Q: How does this nanobody sit on its target, a DUF3168 domain-containing protein from a Planctomycetota bacterium?

Target: MATTAEIADAVVAVLASVPGPIPVQAGRSWLPLADLTEMEALRVTVVPAGRTIAPAARDLLVHDHRIEIAVQQRLTSDAATDLDPLEALVERLALHLAHTPLVITGLSWVGAEHAPLVAHEHLNELRQFTSLLVVTYRSWETR

Starting nanobody: QVQLQESGGGLVQPGGSLRLSCAASGTISYINPMGWYRQAPGKERELVASIIGVSIILYAESVEGRFTISRDNVKNTLYLQMNSLKPEDTAMYYCRDYRSNSWGQGTQVTVSS

Modelled complex:
Amino acid sequence: MATTAEIADAVVAVLASVPGPIPVQAGRSWLPLADLTEMEALRVTVVPAGRTIAPAARDLLVHDHRIEIAVQQRLTSDAATDLDPLEALVERLALHLAHTPLVITGLSWVGAEHAPLVAHEHLNELRQFTSLLVVTYRSWETR
Amino acid sequence: QVQLQESGGGLVQPGGSLRLSCAASGTISYINPMGWYRQAPGKERELVASIIGVSIILYAESVEGRFTISRDNVKNTLYLQMNSLKPEDTAMYYCRDYRSNSWGQGTQVTVSS
């Protein structure tokens, strides 16, 4: 059974093939970078964020693996012409993952939550685009 | 409607530590952006630290490496661990929930030699 970190690595691999004009070079980390001076280029960070284990049947456990995908970029302006392409990129990441299976057997895609679309406090106070996408994959364990 | 209540402030010597808590009275999604702000006398309120989900964490440059923001989603509580405190950290500290645009009443931190 795959670990949440292995699932995160498989997500990184799928994100490398996202189509579009903005190139995506995702990396896996346990924590995203906090140093804004290093975010002049687009940063896509994939973080194994959690695992929930629940009974599915008498001899079967379900594991839901939460993977966070943080998309960050320092901006020179907060005009819509600078923000709309970044938000659209995050939507393309989500759709690509929904339609592209990971190269790990025994996983099901459960869904994605995209919130915030743009973190207004980072935009207003730090002039940084920040968006969070959370994807969930499910695996099963017999007891 | 979310109500926020800070606690844990106090008087501490330079180099000391404090842990601030911010208890929320309503349900907060773990992905809600939340943050700590501070306001020193005669200054504007400034962002200290912000957290989104479990992994997006940002700090003001002046506190990076000394302060740690965290959240306990079971208890609906946001924390700020403050280490190596300096006199310039003296301020009223506020918790904020961005989704509801709610603020707490604040807790005073005083660092004096």

A: With each chain numbered sequentially, CDR2 supplies much of the interface. Its Ile52, Ile56 and Leu58 cover a largely nonpolar target patch including Pro116, Leu126 and Leu132. Its Val54 and Ser55 hydrogen-bond to target Glu68, and its Ser50 to target His122. In CDR1, Tyr30 meets target Arg66, while framework Tyr37 and CDR3's Tyr98 reach Glu125 and Glu121 on a target helix. All structures and outcomes here are computed, not measured.

Q: Do the swaps S55G, L58F and Y98F strengthen the nanobody's hold?

A: No, predicted binding gets far weaker, and the mutant has no reliable pose. Glycine removes the Ser55 side chain that meets target Val47 and Glu68, and may loosen the loop, though the other swaps could contribute.

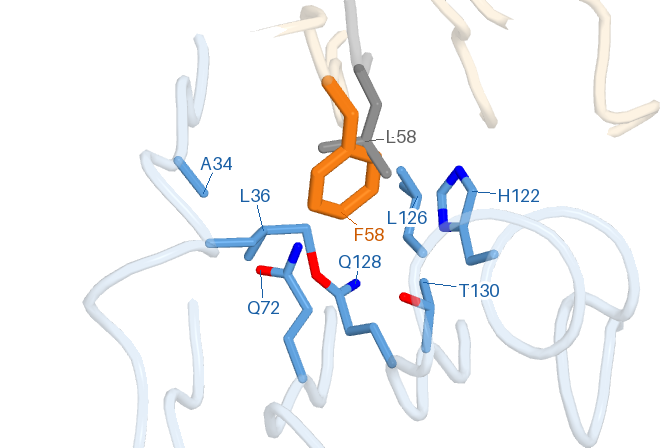
L58F is shown near target His122 and Leu126, with the old side chain gray, the new one orange and target residues blue. Throughout, dashed lines are the polar contacts of just the one model drawn; only those that persist from model to model count as bonds in the text.

Q: True or false: the V54E, Y98F, R99V mutant binds about as well as the start?

A: False; it is predicted to bind far worse. Originally, Val54 rests against target Ala49 and Glu68, and Arg99 grazes target Ala115. The swaps make the binder more negative near an acidic surface, but without a dependable pose the cause stays open.

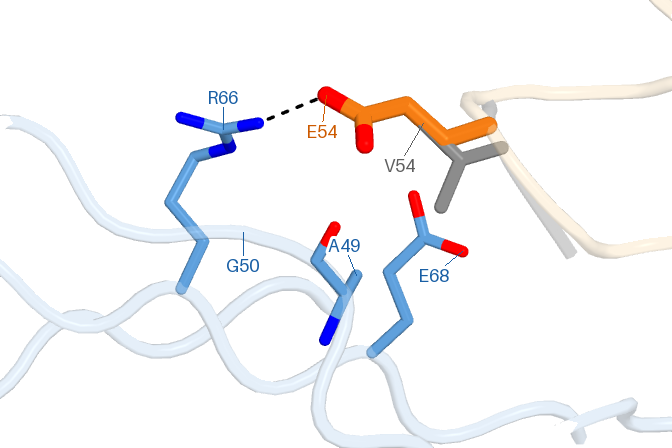
V54E is shown beside target Ala49, Arg66 and Glu68.

Q: What do Y30R, I52A and R96K do to binding?

A: They sharply reduce it in the prediction, leaving no clear placement. Alanine may leave a gap where Ile52 meets target Pro116 and Leu132, and Arg30 could repel target Arg66, which the tyrosine lies against.

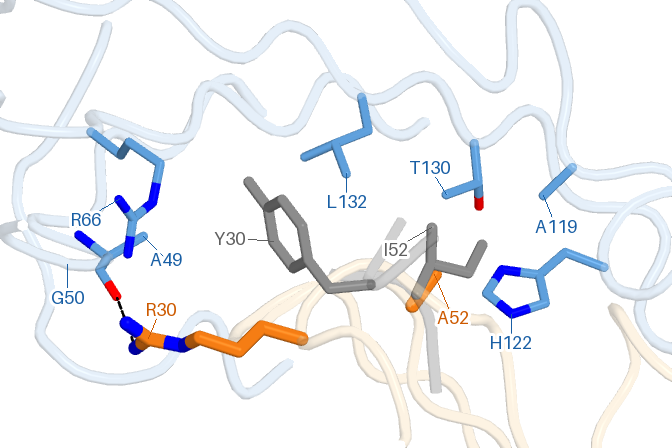
I52A and Y30R appear with target Arg66, His122 and Leu132.

Q: Do S55T, I56V and L58I tighten the grip?

A: No, modelled binding gets weaker. These conservative swaps reshape side chains fitted against target Val47, Leu132 and Leu126, respectively. Small packing changes may add up, although the new contacts are uncertain.

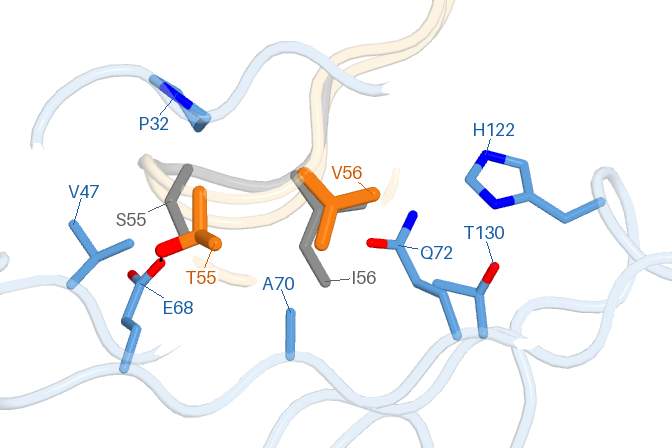
S55T and I56V appear with target Val47, Glu68 and Thr130.

Q: True or false: L58Y, Y98F and N101G leave binding about the same?

A: False; this mutant is predicted to bind better and becomes the working design. Tyr58 keeps the contact with target Leu126 but no longer leans on target His122. Phe98 stays against target Glu121, which gains a salt bridge from binder Arg96. Position 101 makes no lasting contact either way. The new charge pair may explain the gain, but no single swap can be credited.

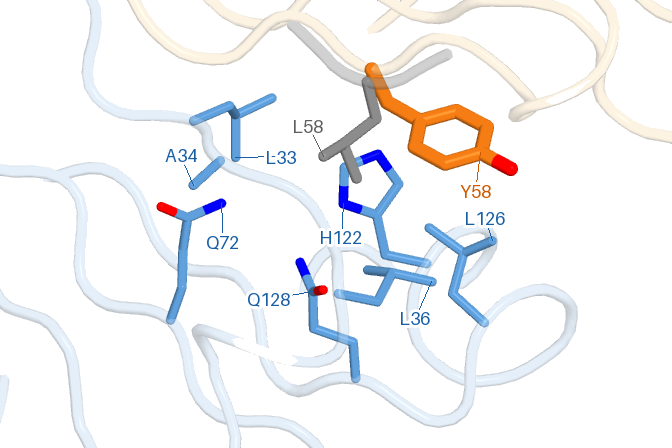
L58Y is shown among target Leu36, His122 and Leu126.

Q: What is the consequence of adding P33A, V54E and I56V?

A: Predicted binding improves, and all three join the working design. The contacts do not explain why. Ala33 gives up target Pro116, Val56 only skims the patch that isoleucine covers, and binder Tyr30 and Ile31 lose contacts with target Glu68 and Leu132. Glu54, like valine, touches target Ala49 and makes a backbone hydrogen bond to target Glu68.

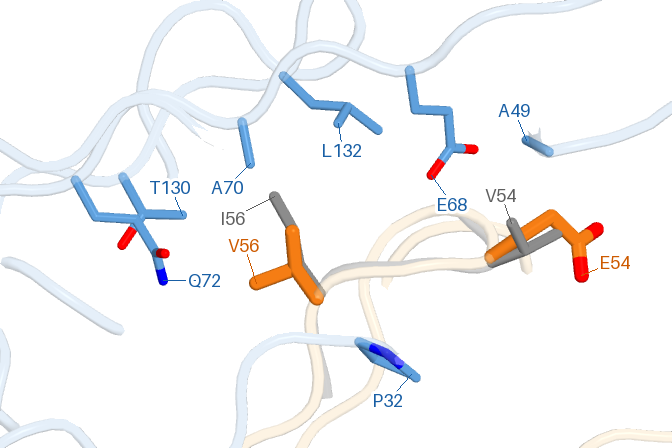
I56V and V54E appear with target Ala49, Glu68 and Thr130.

Q: Do G53L, E54F and Y58W strengthen binding?

A: No, it is predicted to fall far below the working design's, with no trustworthy pose. Gly53 lies close to target Glu68 and Leu132, and Tyr58 now fits against target Leu36 and Leu126. Every swap adds bulk, which may crowd CDR2 off this surface.

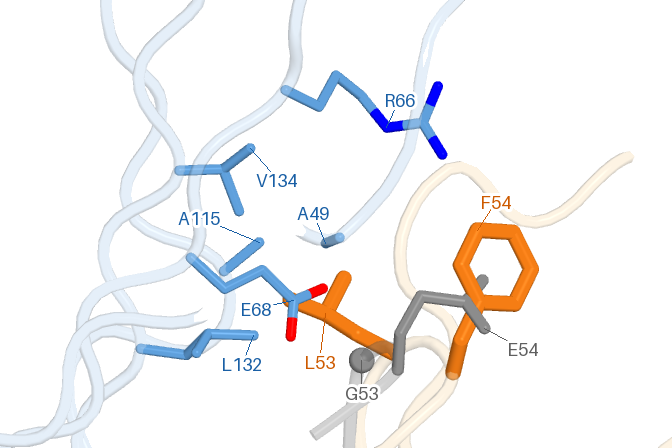
E54F and G53L are laid onto the earlier pose near target Ala49, Glu68 and Leu132.

Q: True or false: the G53Y, S55Y, I57F mutant roughly matches the working design?

A: False; its computed binding is far worse and its placement unresolved. The rings may not fit where Gly53 and Ser55 approach target Glu68, and serine's side-chain hydrogen bond is presumably lost. Ile57 has only light contact to lose, with target Leu33 and Ala34.

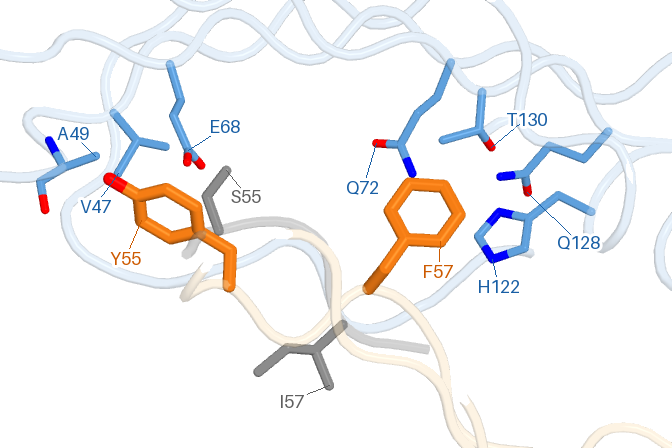
S55Y and I57F are laid onto the earlier pose near target Val47, Glu68 and Gln72.

Q: How would you summarise I52D, G53L and Y58N?

A: Greatly reduced predicted binding, without a settled pose. Aspartate brings charge to where Ile52 meets target Pro116 and Leu132, and asparagine replaces the ring lying on target Leu36 and Leu126. Both seem poor partners for nonpolar surfaces.

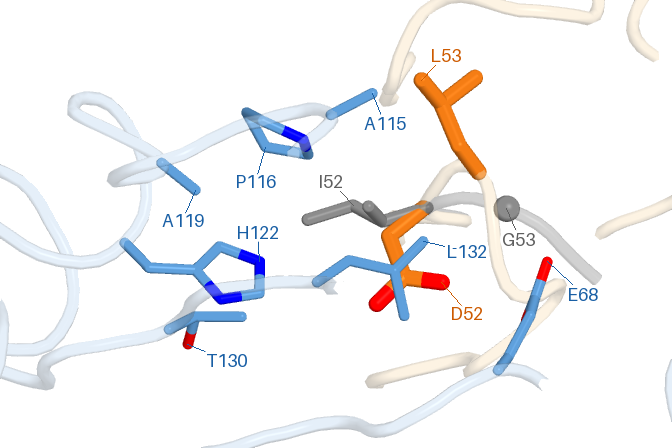
I52D and G53L are laid onto the earlier pose near target Glu68, Pro116 and Leu132.

Q: Do E54D, Y58N and F98Y improve the hold?

A: No, the expected hold is far weaker, and the new contacts cannot be assigned. Asn58 again removes the ring from the target's leucines, while the shorter Asp54 may hold its charge awkwardly near target Glu68.

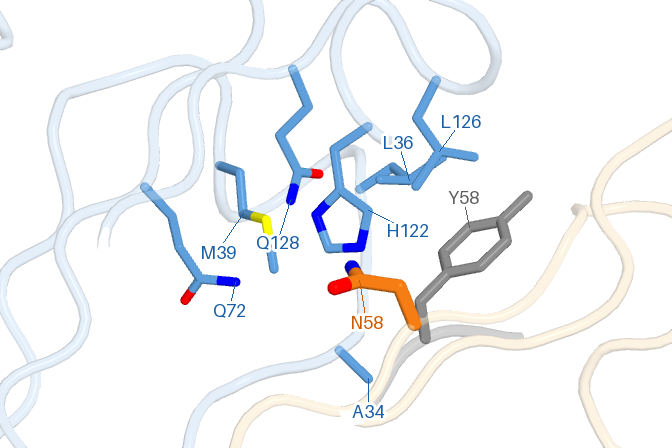
Y58N is shown with target Leu36, His122 and Leu126.

Q: True or false: restoring two starting residues with A33P and F98Y makes little difference?

A: False; predicted binding is far worse. Pro33 regains target Pro116 and Tyr98 still touches target Glu121, but binder Arg96 loses its packing and salt bridge there. An earlier working design has that bridge alongside Pro33, so tyrosine's hydroxyl is the likelier disturbance.

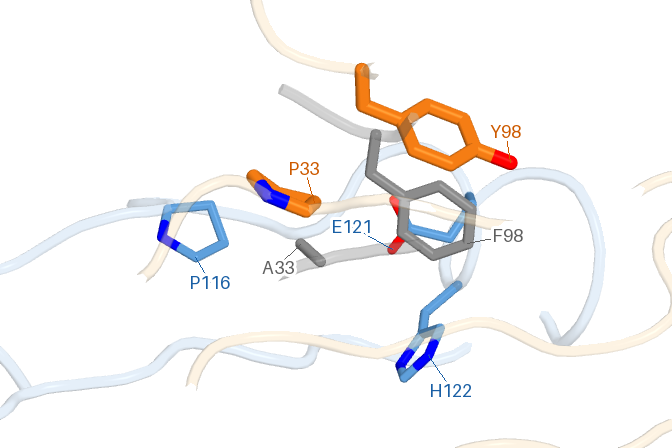
F98Y and A33P appear with target Pro116, Glu121 and His122.

Q: What happens with N32W, Y58V and F98Y?

A: Modelled binding drops steeply. Trp32 finds no stable contact, whereas asparagine brushes target Ala115. Val58 keeps target Leu126 but trades target Leu36 for His122. With Tyr98 present, binder Arg96 again stops packing against target Glu121, which supports that suspicion without isolating it.

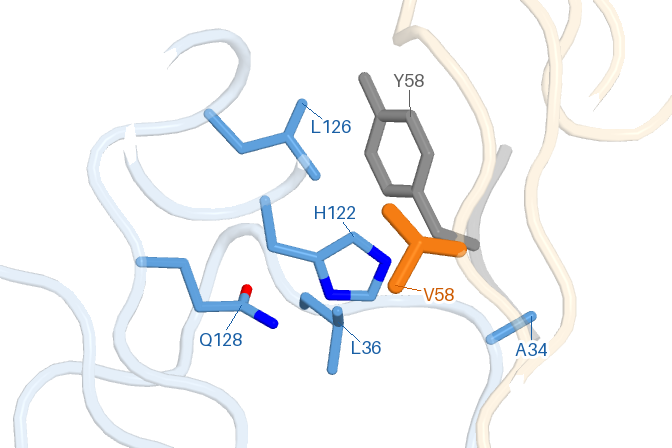
Y58V is shown with target Leu36, His122 and Leu126.

Q: Do S55F and V56I make the nanobody bind more tightly?

A: No, it is predicted to bind far more weakly. Phe55 still touches target Val47 and Ile56 meets target Thr130, but Ser55's hydrogen bonds to target Glu68 vanish, and binder Glu54 sits near that like charge. Binder Tyr37 also loses its packing against target Glu125. These costs apparently outweigh gains such as a salt bridge from binder Arg99 to target Glu113.

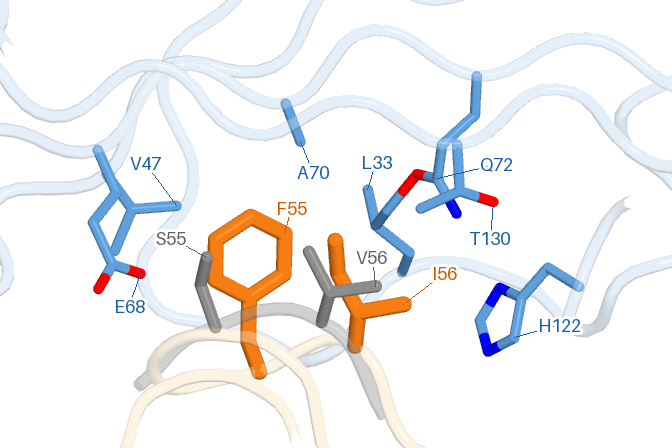
S55F and V56I appear with target Val47, Glu68 and Thr130.

Q: True or false: the N32S, S50K mutant and the working design bind about equally?

A: False; the mutant is far worse in the prediction and finds no convincing pose. Ser50 hydrogen-bonds to target His122, where a long, charged lysine may not fit. That seems costlier than changing Asn32, which only grazes the target.

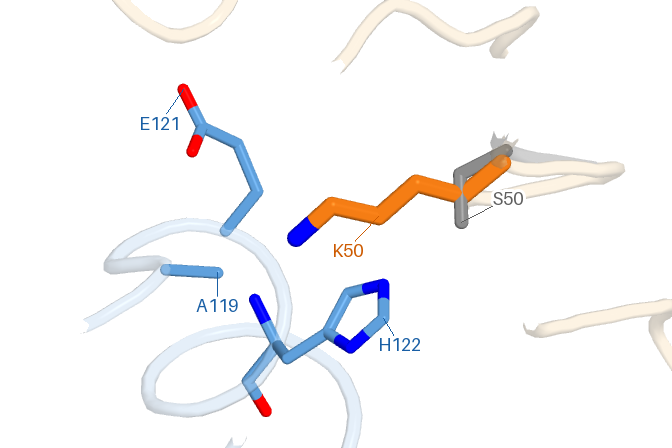
S50K is laid onto the earlier pose near target Ala119, Glu121 and His122.

Q: What is the effect of I52L and R99V?

A: Predicted binding is enhanced, and both swaps enter the working design. Leu52 exchanges isoleucine's packing on target Pro116 and Leu132 for lighter contacts, including target Ala119 and His122. Val99 brushes target Ala115 and Pro116, where arginine has no steady partner. Binder Tyr30 gains a hydrogen bond to target Arg66 and lies against it and target Glu113, so the benefit may come from the loops settling differently.

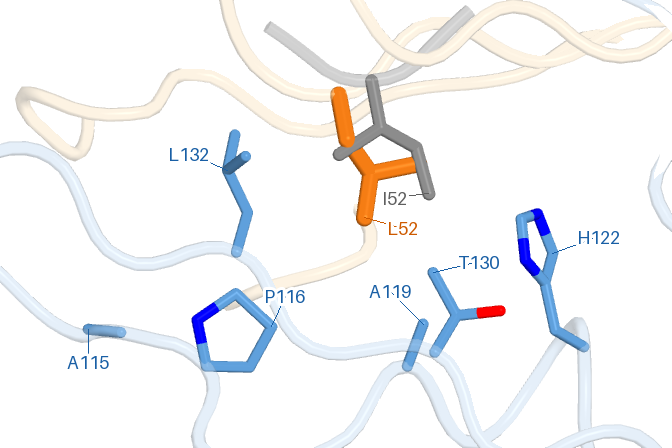
I52L is shown among target Pro116, Ala119, His122 and Leu132.

Q: Do L52I, E54D and G101D strengthen the interaction?

A: No, computed binding is far weaker, with no reliable placement. Glu54 now lies along target Ala49, Arg66 and Glu68, a reach aspartate may lack. Ile52 is tolerated in earlier designs, while Asp101 adds negative charge at a position without steady contact.

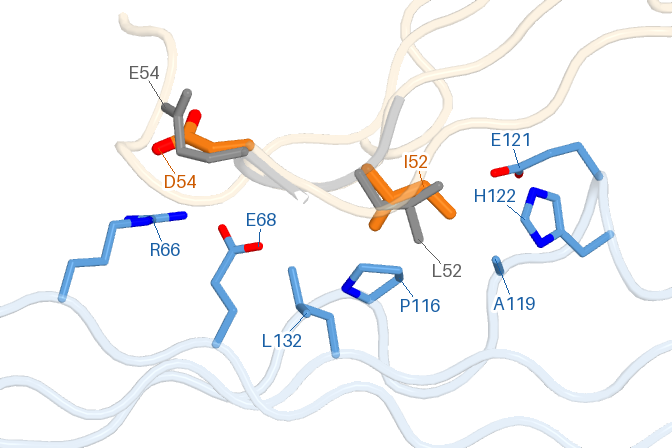
L52I and E54D appear with target Arg66, Glu68 and Leu132.

Q: True or false: A33P, R96P and F98E leave binding roughly unchanged?

A: False; predicted binding is far worse. Pro96 loses the salt bridge to target Glu121, and Glu98 puts a like charge beside it, probably turning attraction into repulsion. Pro33 gains packing against target Pro116 and Glu121, but binder Tyr30 and Ile31 shed contacts.

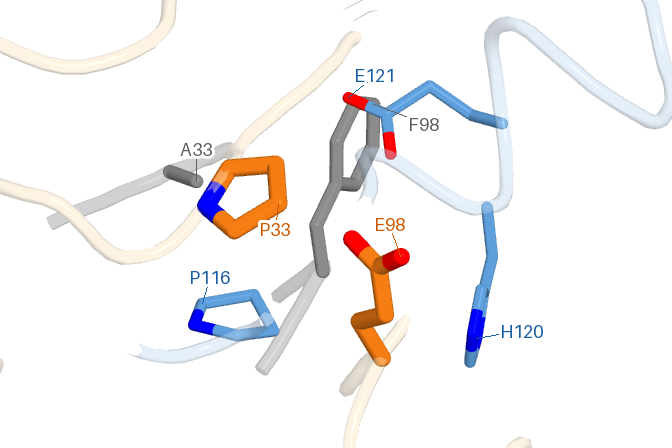
F98E and A33P appear near target Pro116 and Glu121, with the old binder laid onto the new pose.

Q: Which design comes out best overall?

A: The one carrying P33A, I52L, V54E, I56V, L58Y, Y98F, R99V and N101G. It is predicted to bind far better than the start, with a confidently modelled interface.

Its sequence: QVQLQESGGGLVQPGGSLRLSCAASGTISYINAMGWYRQAPGKERELVASILGESVIYYAESVEGRFTISRDNVKNTLYLQMNSLKPEDTAMYYCRDFVSGSWGQGTQVTVSS

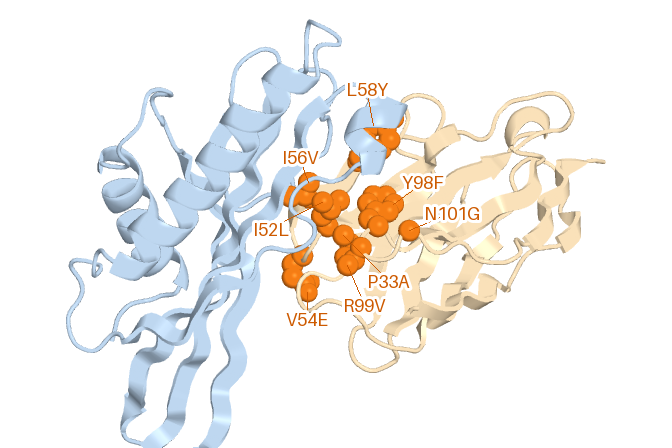
The whole complex shows the target pale blue and the binder pale orange, with side chains that differ from the start as orange spheres.

Q: What does this target want from a binder?

A: The swaps come in groups, so individual preferences are inferences. In CDR2, the predictions favor small hydrogen-bonding residues, Ser50 for target His122 and Ser55 for target Glu68, with glycine at 53. They favor an aliphatic residue at 52, glutamate over aspartate at 54, and Tyr58 against target Leu36 and Leu126.

On the target helix, they favor binder Arg96 paired with Glu121, a nonpolar Phe98 alongside, and framework Tyr37 and Leu47 against target Glu125. In CDR1, Tyr30 holds target Arg66, and Ile31 covers target Ala115 and Val134.

They disfavor combinations that put bulk at binder positions 50, 53 or 55, short polar side chains at 52 or 58, or a hydroxyl or negative charge at 98, beside target Glu121.